# Reading a minibinder interface, substitution by substitution

The target is an Actinomycetes protein annotated as "polyketide cyclase / dehydrase and lipid transport", possibly just one domain of it.

Target sequence: MTHVYRFRSQWRLDASAPEVYEALRDVAAYPRWWRQVRSAEQLDDESGEISCRSFLPYTLRFVATRDIEDPIGLRLRAHLKGDLNGFSEWNVAAQDPAGTTATFVEEVTLGNPMLRRISAVTRPVMVANHSAMMRSGERGLQALLDRADRAAPE

Starting binder: MKKKLEDMTAKELLKAMKKNALKQVEEDKGEEDEGDNDKFYFYDGKPFSTFAEMLEYIFEEAEKALNQ

Predicted complex (target, then binder):
Amino acid sequence: MTHVYRFRSQWRLDASAPEVYEALRDVAAYPRWWRQVRSAEQLDDESGEISCRSFLPYTLRFVATRDIEDPIGLRLRAHLKGDLNGFSEWNVAAQDPAGTTATFVEEVTLGNPMLRRISAVTRPVMVANHSAMMRSGERGLQALLDRADRAAPE
Amino acid sequence: MKKKLEDMTAKELLKAMKKNALKQVEEDKGEEDEGDNDKFYFYDGKPFSTFAEMLEYIFEEAEKALNQ
């Protein structure tokens, strides 16, 4: 039976919820701020090919297809297929008294059958990889938003 | 010649994962968590003061499991 990785992480960002939502919606820009995201190339109106470096001994490549894009509820969800199979989802919410929480949920299986065979080793490495990616992404997105804020009119 | 992933043993794969992980942590070290904020990283119910320490533990445990 194939192991399903279920991750949930939360980012706290010093920016408005709409700004955070728009940055997360713009997947093509992820390589500019998210260190582990090597490329994000649009394939069509609803999908793009993402490549990520990881602790695994190869670059992860998968197609992300838009599932939910809810600018009122501030929710983004994509179906993933390839080296990762399943979904990822962002829920963005303004925080009292200031700032924004972005909650990430992911449920995926690895597409590589060899890594599934050694799951006792692969599982903890995937947990560490997820933790590293999420910490790096939070810092990278905050830096991007800080640069945009400095350039904005007063 | 580097082996293809499908031809690698579990031990070879673990070594490759460790090399990649430690390289990435070292590249990120100047901007991250070293001793800051009194925060801990947790794995297997154990606290670690830095991400690198948690990672070393994870790989040590995996190596022990493979060398049974």

Nothing here was tested at the bench: the structures and all changes in binding are computed.

1. What do E6L, Q24N and F51Y do to the starting binder, our first reference? Prediction: the variant scores below it. In the binder's first helix, Q24 hydrogen-bonds to target R53 and the backbone of S54, while the shorter N24 only grazes S54 and F55. In the second helix, Y51 gains a backbone hydrogen bond to target A132 but gives up phenylalanine's contact with F55 and A128. Loop position 6 stays peripheral. Either loss could explain the drop.

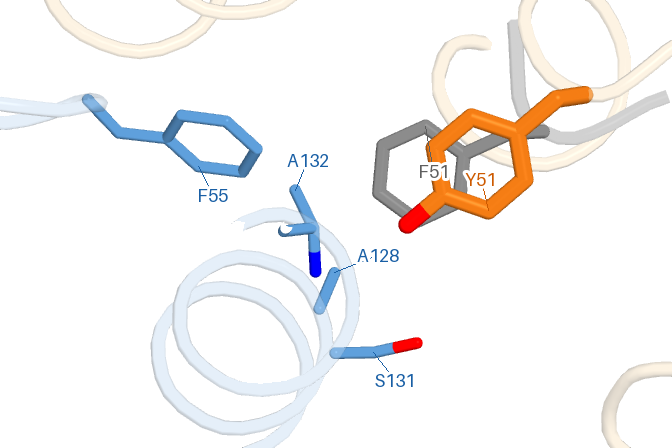
Binder F51Y near target F55, A128, S131 and A132, with the old side chain gray, the new one orange and target residues blue. In every panel, a dashed line is a polar contact in that particular model; a bond that most other predictions lack is treated as absent in the text.

2. How does the binder respond to L5H in its opening loop, with A21I and Q24F in the first helix? Prediction: it binds more weakly, and the model cannot place it reliably. In the reference, L5 rests against target P57 and Y58, and the small A21 sits against F55. Isoleucine may crowd that spot, and phenylalanine cannot make the side-chain hydrogen bonds of Q24.

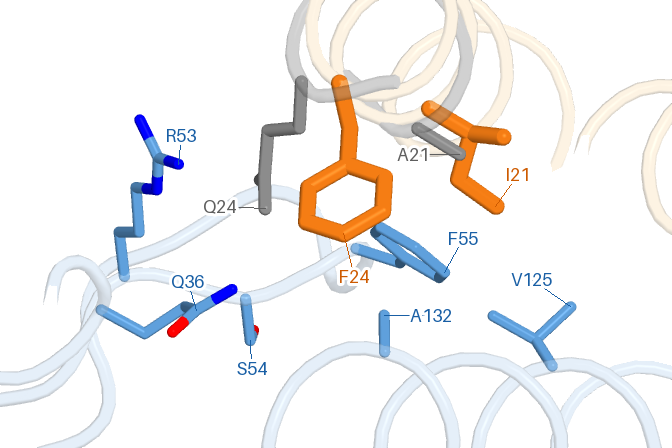
Q24F and A21I, laid onto the earlier design's pose, with target Q36, R53, S54 and F55.

3. What about L14S, A21L, D33L and F51M? Prediction: computed binding goes down sharply, with no dependable pose. Serine removes the greasy side chain that meets target V121, leucine adds bulk beside target F55, and methionine replaces the ring lying across target F55, A128 and A132. Loop residue D33 hardly reaches the target, so the other substitutions are likelier causes.

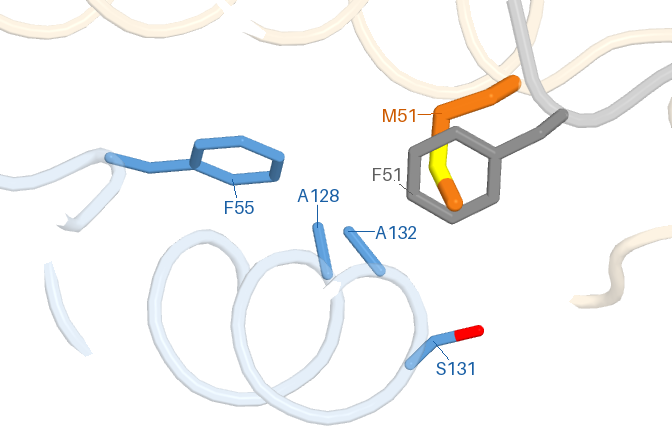
F51M beside target F55, A128, S131 and A132.

4. Where do L5Q, E27N, Y41F and F59W leave the design? Prediction: it is inferior by the score. Q5 stays against target P57 and Y58 and adds a backbone hydrogen bond, while W59 reaches target F55 as well as V125. However, N27 loses the salt bridge to target R53, and F41, in the binder's first strand, lacks the hydroxyl to bond with target R135. Binder N20 also loses its backbone hydrogen bond to target L56. The new contacts apparently do not cover these losses.

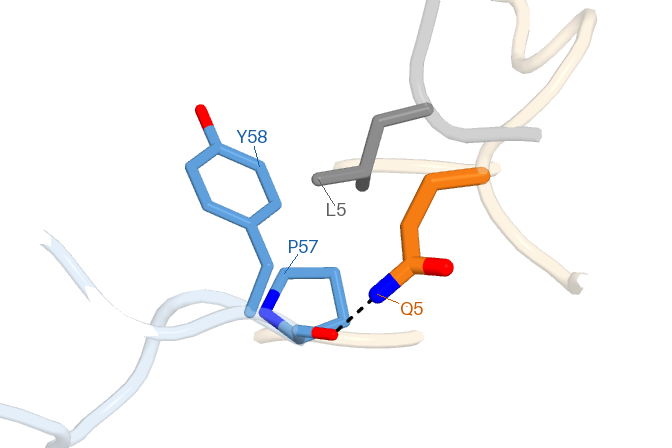
L5Q with target P57 and Y58, the old binder laid onto the new pose.

5. How do E6A, L13S, Y43N and L55I fare together? Prediction: the variant scores far below the reference, and its position on the target is uncertain. Binder L13 normally covers target M114 and I118, and Y43 leans on target P124. Small polar replacements probably leave those nonpolar surfaces poorly covered. L55I also reshapes a contact with target F55, whereas E6 has little contact to lose.

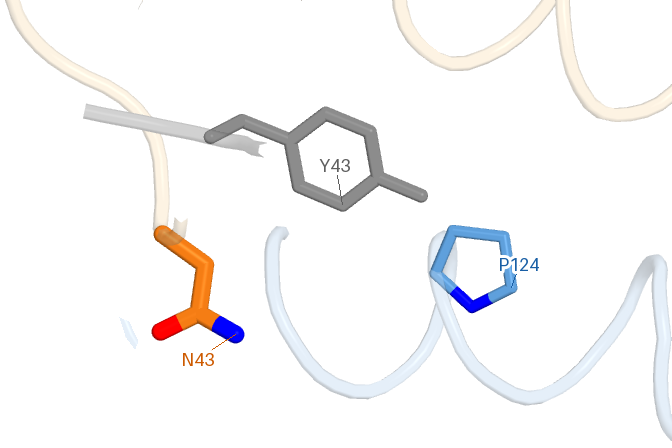
Y43N, laid onto the earlier design's pose, next to target P124.

6. What happens with E6F, N20H and Y41Q? Prediction: binding is much weaker, and no trustworthy complex emerges. Binder N20 hydrogen-bonds to the backbone of target L56, an interaction sensitive to distance and angle that a histidine ring may not reproduce. Y41Q removes the aromatic surface against target R135, and E6F puts a large nonpolar group at the rim. Their separate effects are unknown.

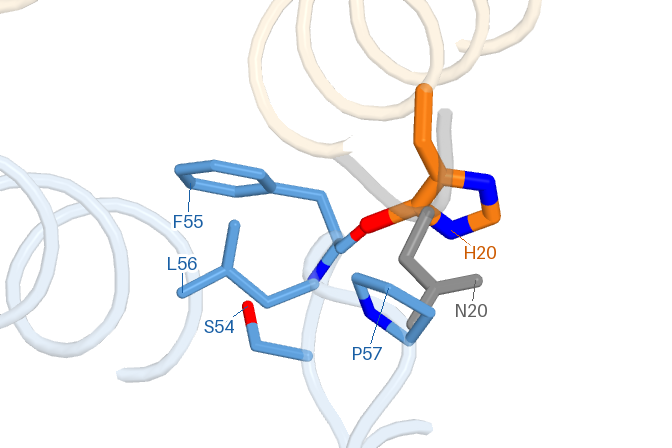
N20H alongside target S54, F55, L56 and P57.

7. What is the effect of L5F, L14R and F59P? Prediction: computed binding falls steeply, leaving the pose unresolved. Arginine brings a charge to where binder L14 meets the nonpolar target V121. Proline removes the ring that touches target V125 and, lacking a backbone NH, may disrupt the binder's second helix. Both look more disruptive than a bulkier residue beside target P57 and Y58.

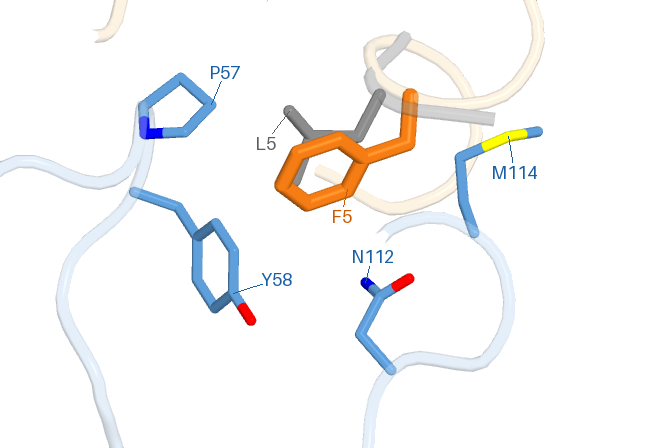
L5F near target P57, Y58, N112 and M114.

8. What does A62L, in the second helix, do by itself? Prediction: the variant binds more tightly. Alanine touches only target V121, while leucine extends to P124 too, although binder I58 loses its own contact with that proline. The longer side chain probably fills space against this nonpolar target helix. A62L is carried forward in the new reference.

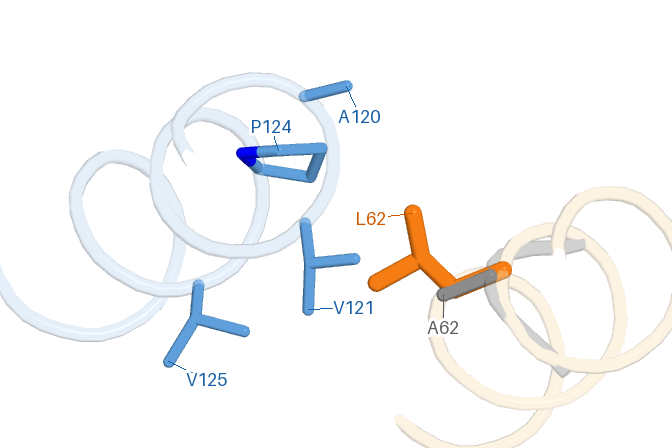
A62L facing target A120, V121, P124 and V125.

9. How does that reference take L5F, M8F, L55E and F59W? Prediction: the result is far inferior by the score, with no reliable placement. Binder L55 lies against target F55, so glutamate there may bury a charge without a partner. The other substitutions add bulk in the opening loop and near target V125. W59 appears in a well-defined complex in variant 4, which makes it a less obvious suspect.

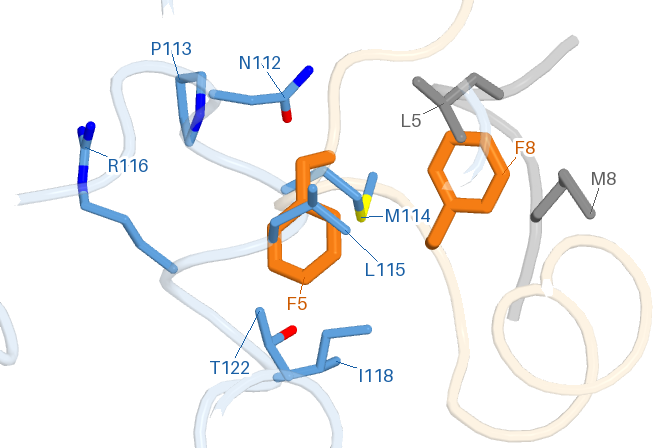
L5F and M8F, laid onto the earlier design's pose, with target N112, M114, L115 and I118.

10. What comes of L14F, D28Y, Y43I and L62V? Prediction: the variant scores well below the reference and cannot be positioned with confidence. Tyrosine removes the negative charge that pairs binder D28 with target R35 and R53. Valine shortens the side chain spanning target V121 and P124, and the other substitutions alter the shapes presented to that same pair. Both charge pairing and nonpolar fit may suffer.

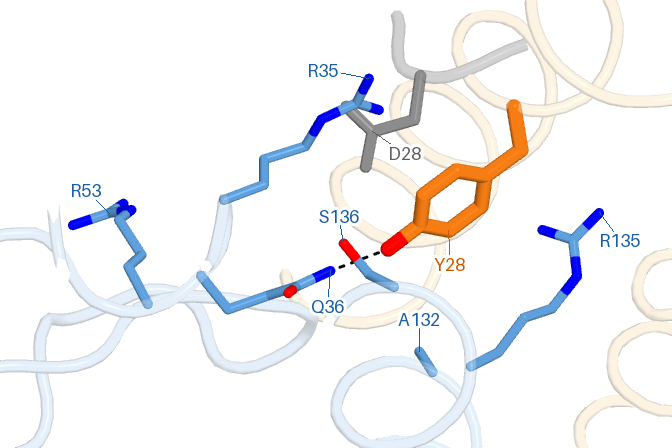
D28Y among target R35, Q36, R53, R135 and S136.

11. What does D28E alone change at the end of the first helix? Prediction: computed binding is about level. Glutamate keeps the salt bridge to target R35, trades R53 for R135 and adds a hydrogen bond to S136. Meanwhile binder Q24 loses its hydrogen bond to target R53. With several arginines nearby, the longer acid seems simply to exchange partners. The reference keeps D28.

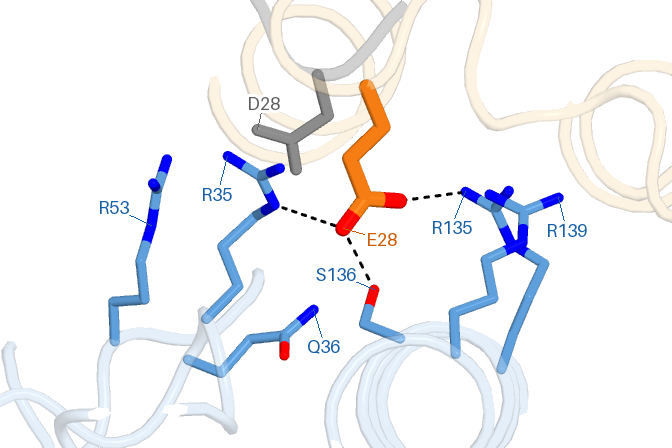
D28E with target R35, R53, R135, S136 and R139.

12. How do M17Q, Q24E and L55M affect the design? Prediction: it binds far more weakly, with no convincing pose. Binder M17 nestles among target L56, P57 and V125, nonpolar surroundings that probably suit glutamine poorly. Q24E might seem a match for target R53, but it removes the amide's hydrogen-bond donor near the S54 backbone. L55M is a chemically milder change beside target F55.

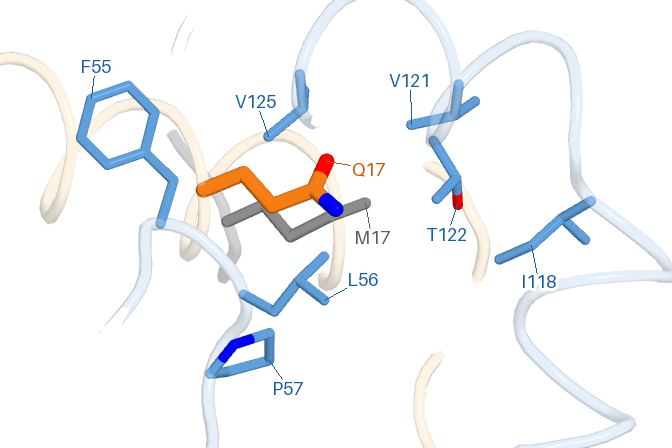
M17Q with target F55, L56, P57, V121 and V125.

13. What if D28E comes with the loop substitutions D33K and D36E, plus Y41F? Prediction: computed binding goes up. Where D33 only skims target R135 and R139, K33 forms a salt bridge with E138 and a hydrogen bond to the R12 backbone. E36 keeps its salt bridges to target R135 and R139 and now also lies along R135. E28 bridges target R35 and R139 and bonds to S136, while F41 stays against R135 without a hydrogen bond. K33 is a plausible contributor, but is not tested alone. All four substitutions enter the reference.

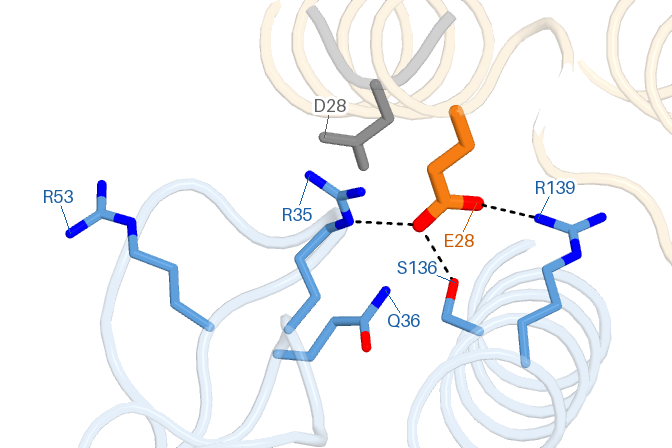
D28E beside target R35, Q36, R53, S136 and R139.

14. What follows from E6M, M8V, E28D and E31R? Prediction: the variant scores below the reference. Binder E31 pairs with target R35, but R31 loses that salt bridge and brings positive charge to an arginine-rich patch. V8 no longer reaches target P57, and M6 finds no lasting contact. D28 keeps its salt bridges, though not the bond to target S136. Given variant 11, the charge reversal is a likelier cause than the shorter acid.

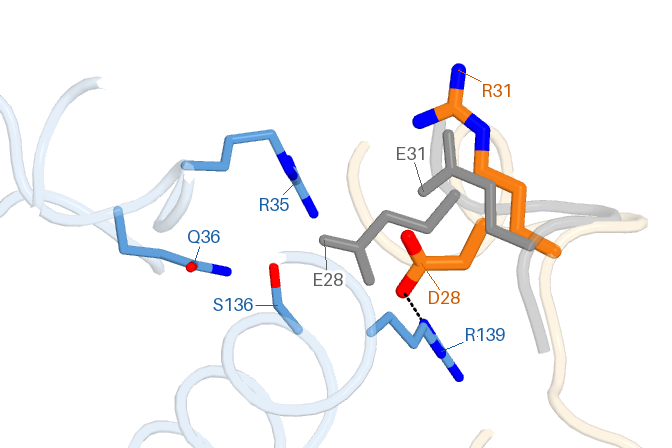
E28D and E31R near target R35, Q36, S136 and R139.

15. How do L5I, A10P and I58M work out? Prediction: the variant is superior by the score. Binder I58 only brushes target P124 and A128, whereas the flexible M58 settles against both and V125. P10 makes firmer contact with target I118 than alanine does, and sits at the start of the first helix, where proline is usually tolerated. I5 trades target M114 for P57 while keeping Y58 and L115. Closer nonpolar fit may explain the gain, and all three are carried forward.

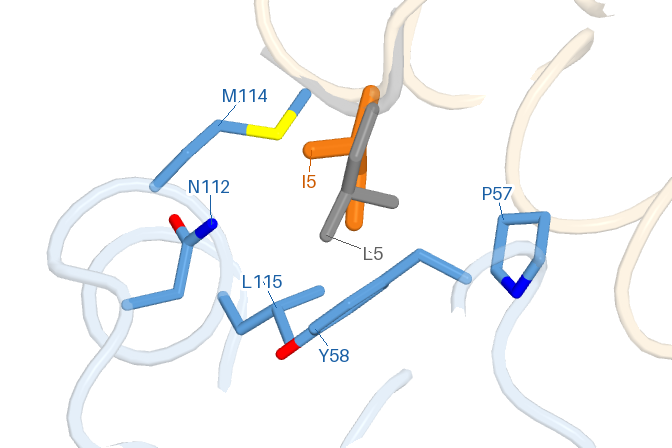
L5I with target P57, Y58, N112, M114 and L115.

16. What do L13W, N20F and Y43I bring? Prediction: computed binding drops a long way, and the pose becomes doubtful. Binder L13 now fits among target P57, L115 and I118, where tryptophan may be too large. Phenylalanine cannot replace the hydrogen bonds from N20 to the backbone of target F55 and L56. Y43 is only marginally in contact with target P124, although changing it could affect the binder's own fold.

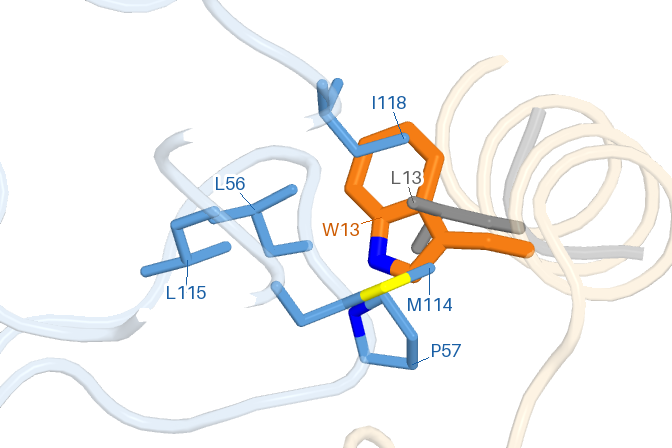
L13W among target L56, P57, M114, L115 and I118.

17. What does reverting position 62 with L62A do? Prediction: the variant binds much more weakly. Alanine still touches target P124, so the local contacts say little about the size of the drop. Farther away, binder I5 loses target P57, and L13 loses L115 and I118, while other contacts appear. Leucine may help seat the whole binder. As in variant 8, it is favored over alanine.

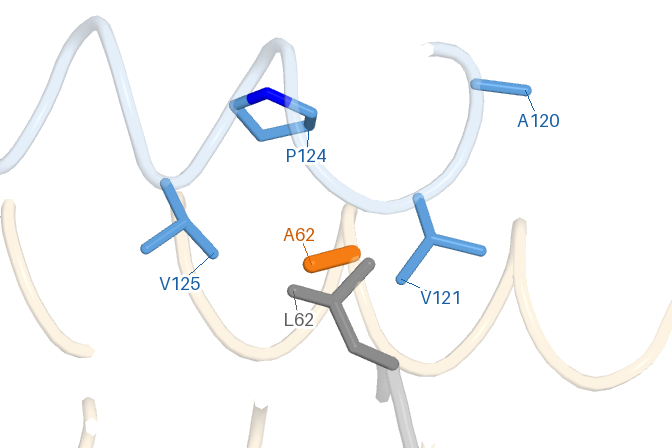
L62A opposite target A120, V121, P124 and V125.

18. And what about reverting position 41 with F41Y? Prediction: the score is essentially unchanged. F41 rests against target R135, while Y41 only grazes it and does not recover the hydrogen bond seen in the starting design. Binder F51 picks up contact with that arginine. The hydroxyl appears to offer no net benefit here, and the reference keeps F41.

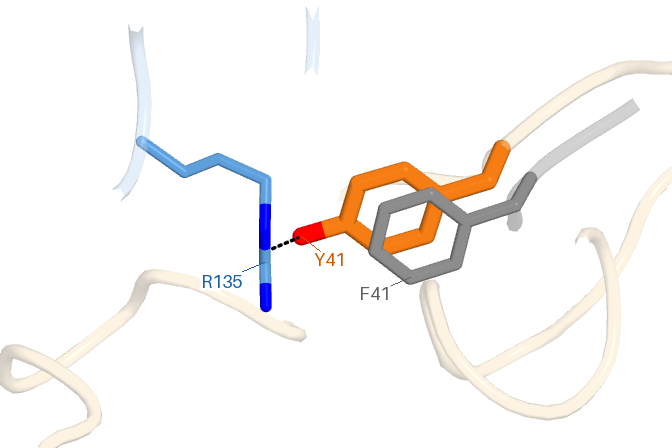
F41Y next to target R135.

19. How does the design respond to E27Y, E28S and K33S? Prediction: computed binding goes down. Y27 leans on target R35 but loses the salt bridge to R53. S28 hydrogen-bonds to target R35, replacing salt bridges to R35 and R139. S33 makes no lasting contact, giving up target E138 and R12. Neutral contacts seem a poor exchange for this set of charge pairs, and the reference stands.

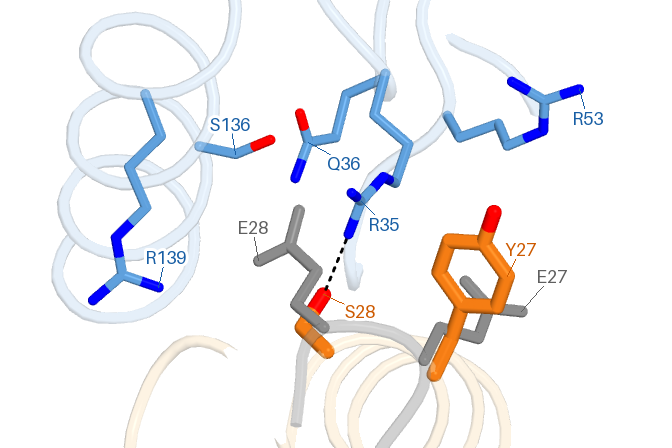
E28S and E27Y with target R35, Q36, R53, S136 and R139.

The best design overall is variant 15, which carries L5I, A10P, D28E, D33K, D36E, Y41F, I58M and A62L. It scores far above the starting binder, and its interface is modelled with confidence.

Final binder: MKKKIEDMTPKELLKAMKKNALKQVEEEKGEEKEGENDKFFFYDGKPFSTFAEMLEYMFEELEKALNQ

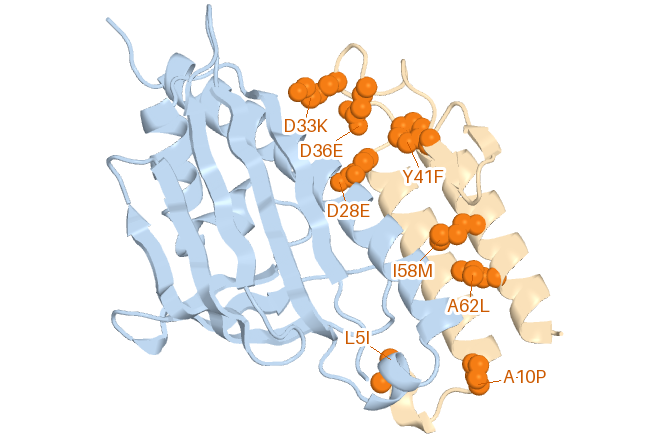
The whole final complex, with the target pale blue, the binder pale orange and side chains that differ from the start as orange spheres.

So what does this target want? The predictions favor well-fitted nonpolar side chains over its F55–Y58 loop and the stretch from L115 to A132. Binder I5, M8, P10, L13, L14, M17 and A21 cover this surface along with F51, L55, M58, F59, L62 and L66. The clearest single preference is leucine over alanine at position 62. Beside the target loop, the predictions favor keeping the amides N20 and Q24, which hydrogen-bond to its backbone.

Around target R35, R53, R135 and R139, they favor acids at binder positions 27, 28, 31 and 36, with K33 reaching target E138. Aspartate and glutamate score alike at 28, as do phenylalanine and tyrosine at 41.

The changes to avoid are less certain, because most come in groups. The lower-scoring variants include polar or charged residues at binder positions 13, 14, 17 and 55, extra bulk at 13 and 21, replacement of either amide, proline within the second helix, and removal or reversal of the charges facing the target's arginines.